The target was L-rhamnose mutarotase from Clostridia: MERVAFRLKLRPGKKEEYKKMHDEIWPEMLAVLAEAKISNYTIWCSGDDLFGYYEVPDRNHSNRVLASSPVIARWNEVMANIYYPDIDPETGTVREMELMFKYNLTE

The starting binder was a nanobody: QVQLVESGGGLVQSGDSLRLSCTASGRFISRNIMGWYRQAPGKRRELVADIGPRGDARYADSVKGRFTISRDNTKDTVYLQMNSLKPEDTAVYYCNAFFGMAFLVYWGKGTQVTVSS

In silico complex, binder last:
């Protein structure tokens, strides 16, 4: 089981809209998350900072499902008005967080 | 699969203008955030500007008021209009595309901009 933690930044004043989009998440989005085998997905907010965590058996599989989905493409278009990418300028990839502790995890 | 090709770099004098272009190929480019980053010799790569599919833009403080990012989704092209160029703007300029939920970032090979005093 792979565990992914990531950061994003909200555009100014967009916290409520971000929450609403997820509270009213499209059923099609839930179907894509299931196809990607994403589980235990939580997103947390402090000020304008977003922190996400999810688990997948195979990141290569999930990345292919997400990158090729027209549902995800529509979601990305809407969400681009709500947050900024948090790209690590040294690696050129999305800024991910290191796992520093785990307790009572299966596998 | 996704390819990004920058053009429009060159050697100019302080106070001049340049327009960079980045043409993307690949599925769903028009639905994603695109941006410009730059890296000067001996410095970290830094954000210059990015732009959402509907035109919402963000700029680094060092370029605000001088640079303008825009996009043409019919051509899958993003532009960086750079006005009032300074020697400090000398860098390799990289285009990128960010695929939101997939958390994938694609980069071009870069185009050199050199501003002489």
């Amino acid at each position: 089981m792979e565990r992914v933690a990531f950061r994003l930044k909200l555009r100014p004043g967009k916290k409520e809209e971000y929450k609403k989009m997820h509270d009213e998440i499209w059923p099609e989005m839930l179907a894509v998350l299931a196809e990607a085998k994403i589980s235990n997905y939580t997103i947390w907010c402090s000020g304008d900072d977003l922190f996400g965590y999810y688990e997948v058996p195979d990141r290569n599989h999930s990345n292919r499902v997400l990158a090729s989905s027209p549902v995800i493409a529509r979601w990305n278009e809407v969400m681009a008005n709500i947050y900024y990418p948090d790209i690590d300028p040294e690696t050129g990839t999305v800024r991910e967080m290191e796992l520093m502790f785990k307790y009572n995890l299966t596998e | 699969q996704v390819q990004l090709v920058e053009s429009g770099g060159g050697l100019v004098q302080s106070g001049d203008s340049l327009r960079l272009s980045c043409t993307a190929s690949g599925r769903f480019i028009s639905r994603n955030i695109m941006g410009w980053y730059r890296q000067a010799p001996g410095k970290r790569r830094e954000l210059v500007a990015d732009i959402g599919p509907r035109g919402d833009a963000r700029y680094a403080d060092s370029v605000k008021g001088r640079f303008t990012i825009s996009r043409d989704n019919t051509k899958d092209t993003v532009y960086l209009q750079m006005n009032s160029l300074k020697p400090e703007d000398t860098a390799v300029y990289y285009c990128n595309a960010f695929f939101g939920m997939a958390f994938l970032v694609y980069w071009g090979k870069g185009t050199q901009v050199t501003v002489s005093s």

The site spanned helices, loops and strands of the target. The binder's CDR1 lay along target residues Ser68 to Pro85, CDR2 met Glu77, Ala80, Asn81 and Tyr84, and CDR3 reached a largely nonpolar surface including Phe6, Met29, Leu66, Tyr83 and Val94. Numbering is sequential along each chain, following no antibody convention.

All structures and binding effects were predicted by computer, not measured. Each trial modified the incumbent, the best design so far, and was compared with it.

## Trial 1: position 103

In a word, the prediction for p.Phe103Val was "worse". Valine still touched the target's Phe6 and Val94, as phenylalanine had, but its short, branched side chain probably filled this hydrophobic site less fully. The incumbent stood.

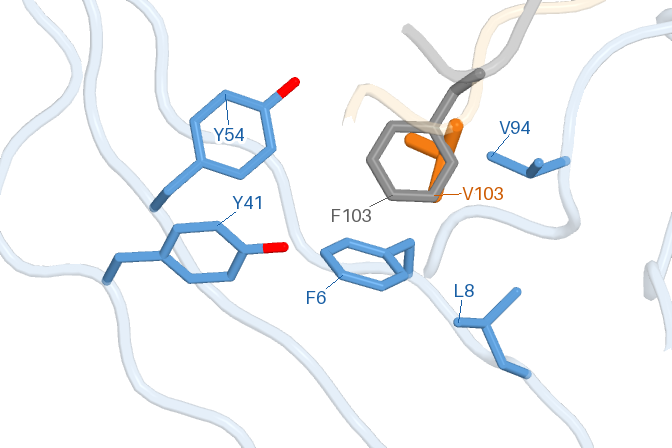
The p.Phe103Val substitution near target Phe6 and Val94, with the old side chain gray, the new one orange and target residues blue. Only one of the repeated predictions is pictured each time, with dashes for its possible hydrogen bonds; the text follows the consensus of the predictions, so the two can differ.

## Trial 2: positions 27 and 100

With p.Arg27Leu and p.Gly100Leu, the binder was expected to bind less avidly. Leu27 settled against target Ser68, which arginine had only grazed, and Leu100 reached target Leu8 and Tyr83. The added packing did not explain the decline, and both were discarded.

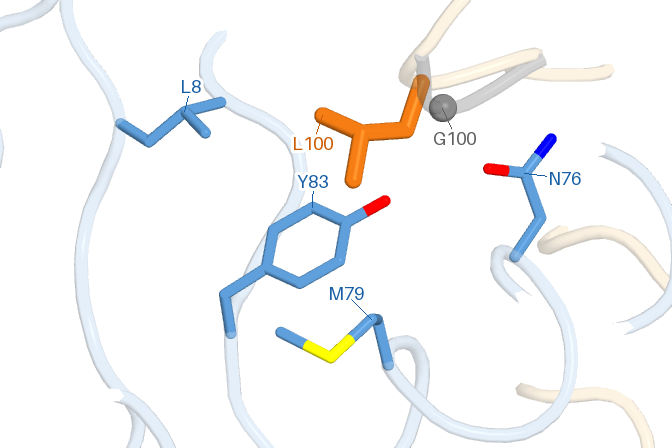
The p.Gly100Leu substitution with target Leu8, Asn76 and Tyr83.

## Trial 3: position 58

For p.Arg58Gly, the predicted outcome was a large loss of affinity. Arginine had lain against target Tyr84 and hydrogen-bonded to the backbone of Pro85. The variant could not be placed reliably, so lost side-chain packing was only a plausible cause. Arginine stayed.

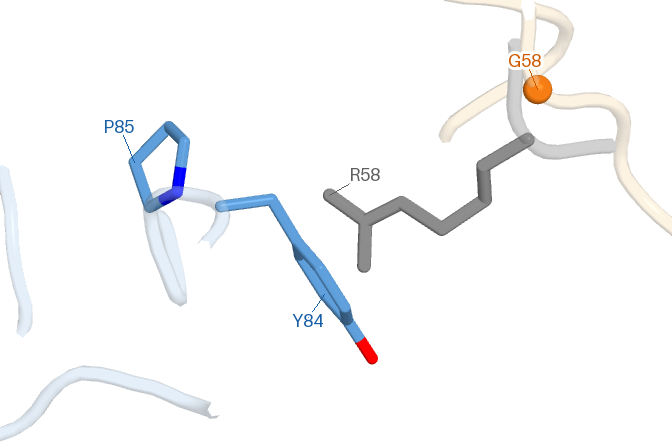
The p.Arg58Gly substitution with target Tyr84 and Pro85.

## Trial 4: positions 98 and 102

The computed verdict on p.Phe98Val with p.Ala102Leu was "worse". Val98 kept target Pro85 but lost Tyr83 and Val94. Leu102 gained target Ile38 and Tyr54 while leaving Ala67, and the binder's Met101 lost its backbone hydrogen bond to target Asn76. Either substitution might have unsettled CDR3; neither was kept.

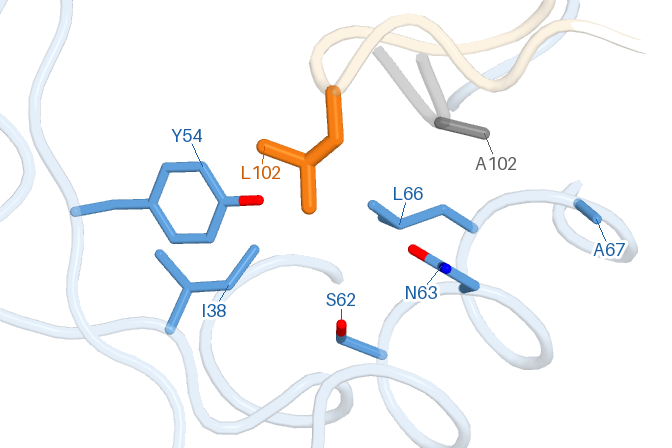
The p.Ala102Leu substitution with target Ile38, Tyr54 and Leu66.

## Trial 5: positions 31 and 102

Carrying p.Arg31Ile and p.Ala102Ser, the modelled binder held the target less avidly. Ser102 preserved alanine's contacts. Ile31, being uncharged, could not replace arginine's salt bridge to target Glu77, and the backbone hydrogen bond there vanished too. The binder's Phe28 also left target Ser68 to Pro70. Disruption of CDR1 seemed the likelier cause, and the incumbent remained.

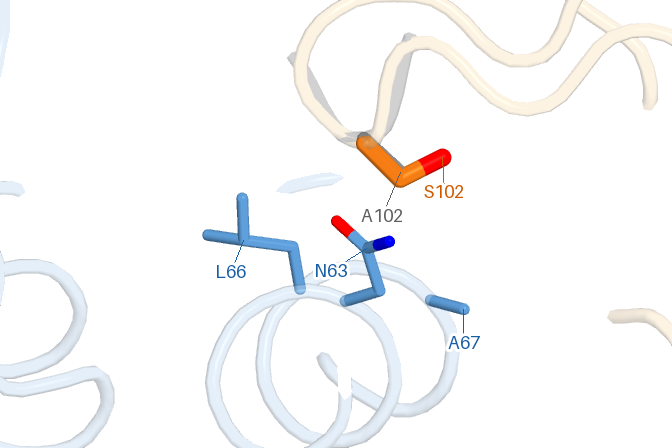
The p.Ala102Ser substitution with target Leu66 and Ala67.

## Trial 6: position 33

The predicted result of p.Ile33Met was a gain of affinity. Isoleucine had touched target Ala80 and Pro85; methionine kept only Pro85, and the binder's Arg58 lost its hydrogen bond. The contacts offered no explanation, although a flexible, unbranched chain may have fitted more comfortably. This design became the incumbent.

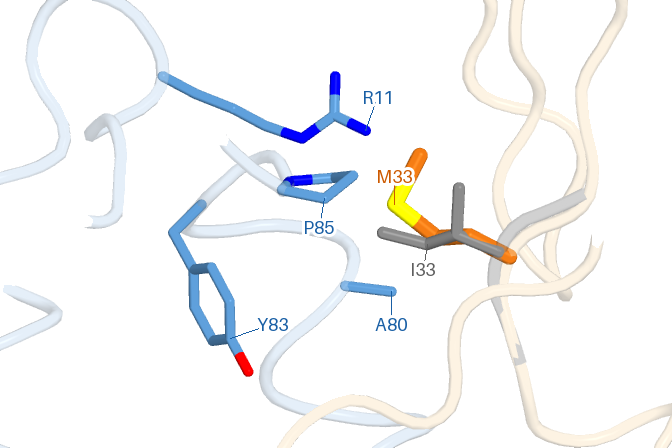
The p.Ile33Met substitution with target Ala80 and Pro85.

## Trial 7: positions 100 and 103

For p.Gly100Ile with p.Phe103Thr, the forecast was "far worse". Ile100 pressed against target Asn76 and Tyr83, while the binder's Met101 lost its bond to Asn76. Thr103 hydrogen-bonded to target Arg59 but gave up Phe6 and Leu8. Crowding at one position and lost hydrophobic contact at the other could both have contributed. Both were rejected.

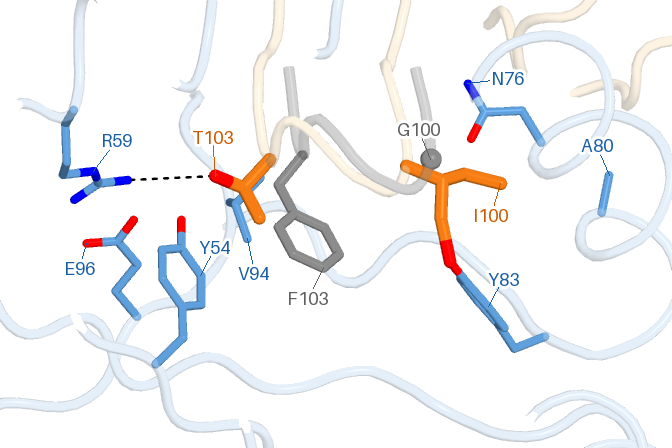
The p.Gly100Ile and p.Phe103Thr substitutions with target Arg59, Asn76, Tyr83 and Val94.

## Trial 8: position 58

With p.Arg58Leu, the binder was expected to bind about as before. Leucine kept the packing on target Tyr84, and the binder's Asp50 gained a salt bridge to target Arg11. Set beside glycine, this suggested that bulk mattered more here than positive charge. The incumbent was retained.

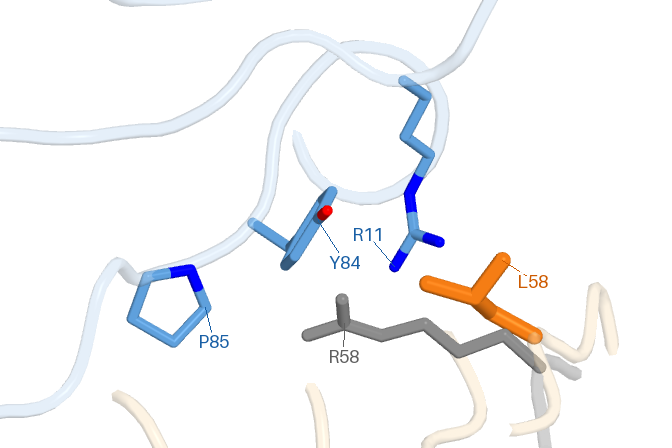
The p.Arg58Leu substitution with target Arg11 and Tyr84.

## Trial 9: positions 102 and 105

For p.Ala102Val with p.Val105Met, a large loss of affinity was predicted. Ala102 had rested on target Leu66, and Val105 on target Ile87 and Thr93. Both side chains grew, but with no dependable model of the complex, the cause remained unknown. Neither went forward.

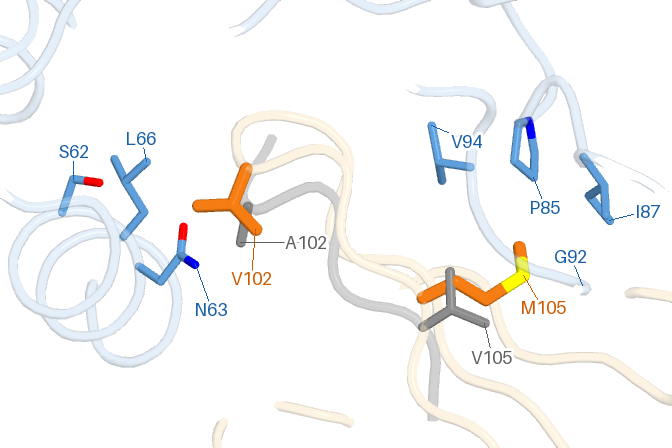
The p.Ala102Val and p.Val105Met substitutions with target Leu66 and Ile87.

## Trial 10: positions 96 and 104

In brief, p.Asn96Leu with p.Leu104Gly was computed to be worse. Residue 96 merely brushed target Ile87 before and after, and Gly104 lost leucine's faint contact with target Asn63 and Ala67. The binder's Phe28 also slipped from target Ser68 and Ser69, hinting at an indirect shift in fit. The incumbent stood.

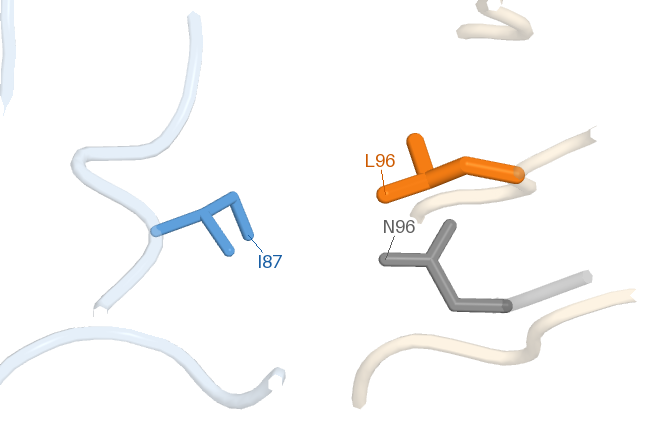
The p.Asn96Leu substitution with target Ile87.

## Trial 11: positions 53 and 98

Given p.Pro53Thr and p.Phe98Met, the binder was predicted to bind less avidly. Met98 kept phenylalanine's partners. Thr53 formed hydrogen bonds with target Glu77 and Asn81 but lost proline's contact with Ala80, and the binder's Phe28 left target Ser68 to Pro70. The new bonds apparently did not compensate, and the pair was dropped.

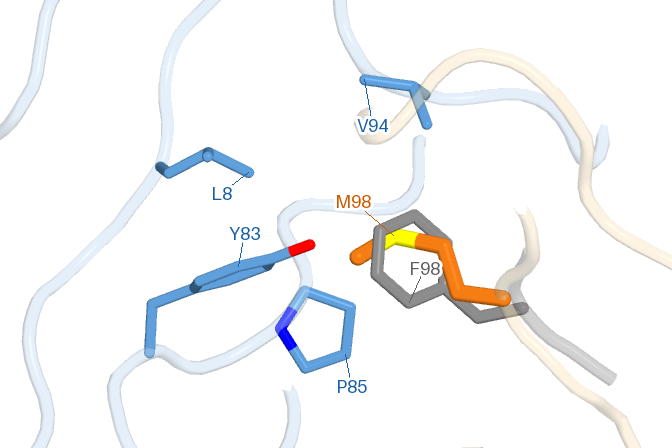
The p.Phe98Met substitution with target Tyr83, Pro85 and Val94.

## Trial 12: positions 52 and 102

For p.Gly52Thr with p.Ala102Thr, the predicted outcome was a gain of affinity. Thr52 reached target Ala80, where glycine had made no lasting contact, and Thr102 stayed on target Leu66. The binder's Phe99 gained a backbone hydrogen bond to target Asn76, and its Met101 reached target Leu33. Closer packing may have helped, though neither substitution was tested alone. Both entered the incumbent.

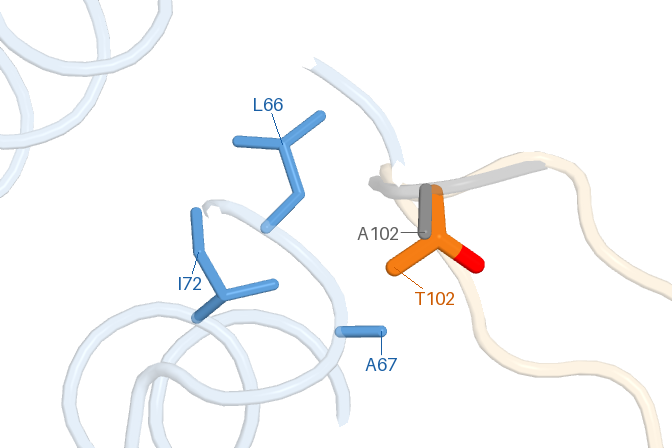
The p.Ala102Thr substitution with target Leu66, Ala67 and Ile72.

## Trial 13: position 104

One word covered the prediction for p.Leu104Ala: neutral. Leucine had only skimmed target Asn63 and Ala67, and alanine made no stable contact, so this side chain probably contributed little. The incumbent kept leucine.

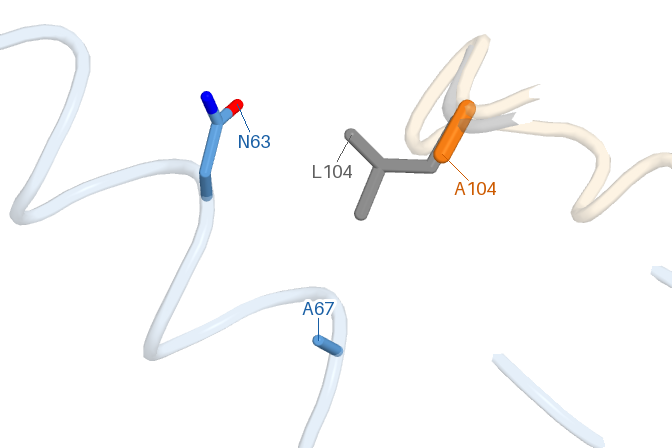
The p.Leu104Ala substitution with target Asn63 and Ala67.

## Trial 14: positions 96 and 103

With p.Asn96Ala and p.Phe103Gly, the binder was expected to bind far less avidly. Ala96 lost only a marginal contact with target Ile87. Gly103 abandoned target Phe6 and Leu8 and scarcely reached Val94, while the binder's Phe28 lost much of its packing. The emptied hydrophobic site was the likelier cause. Neither was adopted.

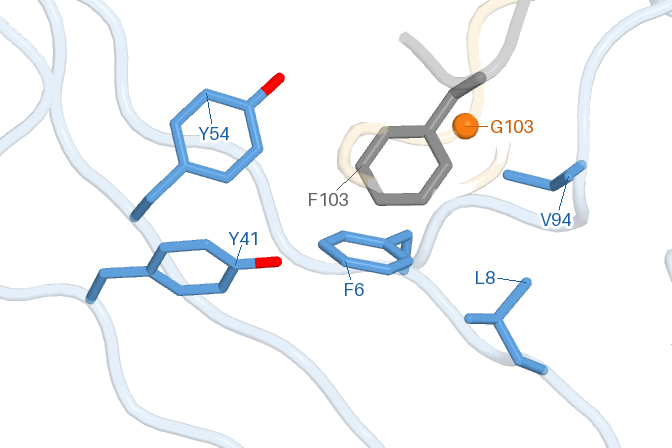
The p.Phe103Gly substitution with target Phe6, Leu8 and Val94.

## Trial 15: positions 31 and 103

The predicted effect of p.Arg31Lys with p.Phe103Leu was a gain of affinity. Lys31 left target Arg74, perhaps easing repulsion, but preserved the salt bridge and backbone bond to Glu77. Leu103 lost target Leu8 yet held Phe6 and Val94, plausibly filling the site better than the shorter valine. Their shares could not be separated, and both joined the incumbent.

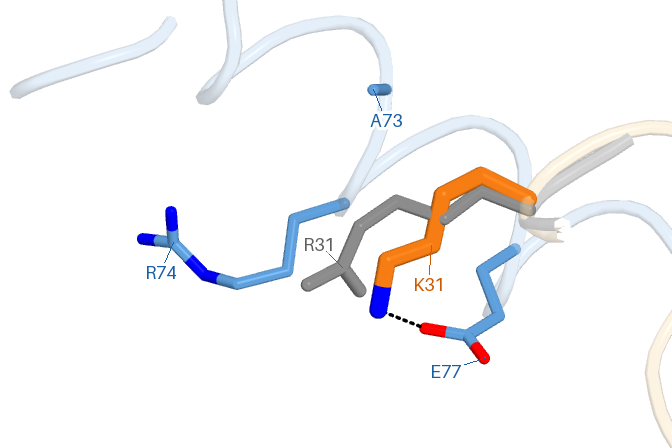
The p.Arg31Lys substitution with target Ala73, Arg74 and Glu77.

## Trial 16: positions 58 and 101

The computed verdict on p.Arg58Leu with p.Met101Ser was "far worse". Leu58 removed a positive charge near target Arg11 but this time lost Tyr84. Ser101 added a hydrogen bond to target Asn76 while surrendering Met29, Leu33 and Trp75. Since p.Arg58Leu had been neutral in an earlier incumbent, suspicion fell mainly on the loss of methionine. Both were discarded.

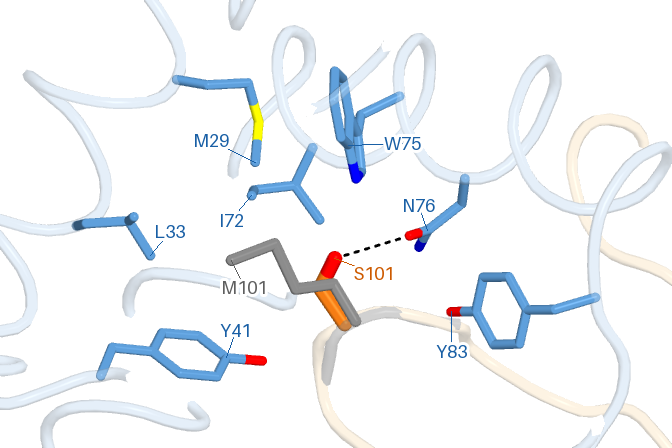
The p.Met101Ser substitution with target Met29, Leu33, Ile72, Trp75 and Asn76.

## The final design

The best design carried p.Arg31Lys, p.Ile33Met, p.Gly52Thr, p.Ala102Thr and p.Phe103Leu. It was predicted to bind far better than the starting nanobody, with a confidently modelled interface.

Its sequence was: QVQLVESGGGLVQSGDSLRLSCTASGRFISKNMMGWYRQAPGKRRELVADITPRGDARYADSVKGRFTISRDNTKDTVYLQMNSLKPEDTAVYYCNAFFGMTLLVYWGKGTQVTVSS

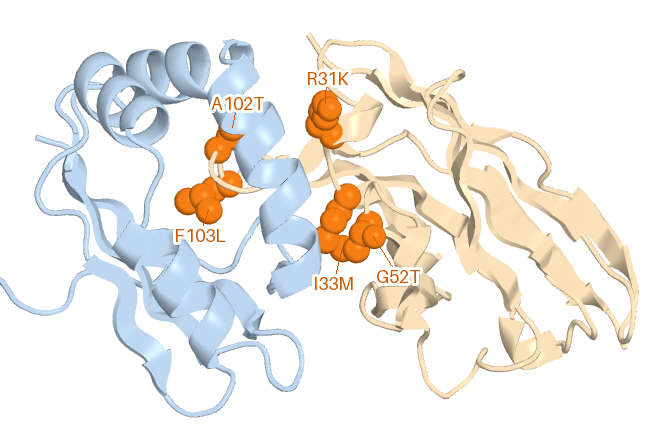
The final complex, with the target pale blue, the binder pale orange and side chains differing from the start as orange spheres.

## What the target asked of a binder

The predictions favored substantial hydrophobic side chains in CDR3: Met101 among target Met29, Leu33, Ile72 and Trp75; leucine or phenylalanine at 103 against target Phe6 and Val94; and Phe98 on target Tyr83, Pro85 and Val94. Outside CDR3, they favored Phe28 on target Ser68 to Pro70, a positive residue at 31 facing target Glu77, Met33 beside target Pro85, and enough bulk at 58 to cover target Tyr84. Threonines at 52 and 102 were supported only as a pair, and position 104 tolerated alanine.

The predictions argued against small residues at binder positions 58 and 103 and, from paired substitutions only, against shrinking 98 or 101, enlarging Gly100 or removing the charge at 31. New hydrogen bonds did not rescue designs that had lost hydrophobic packing.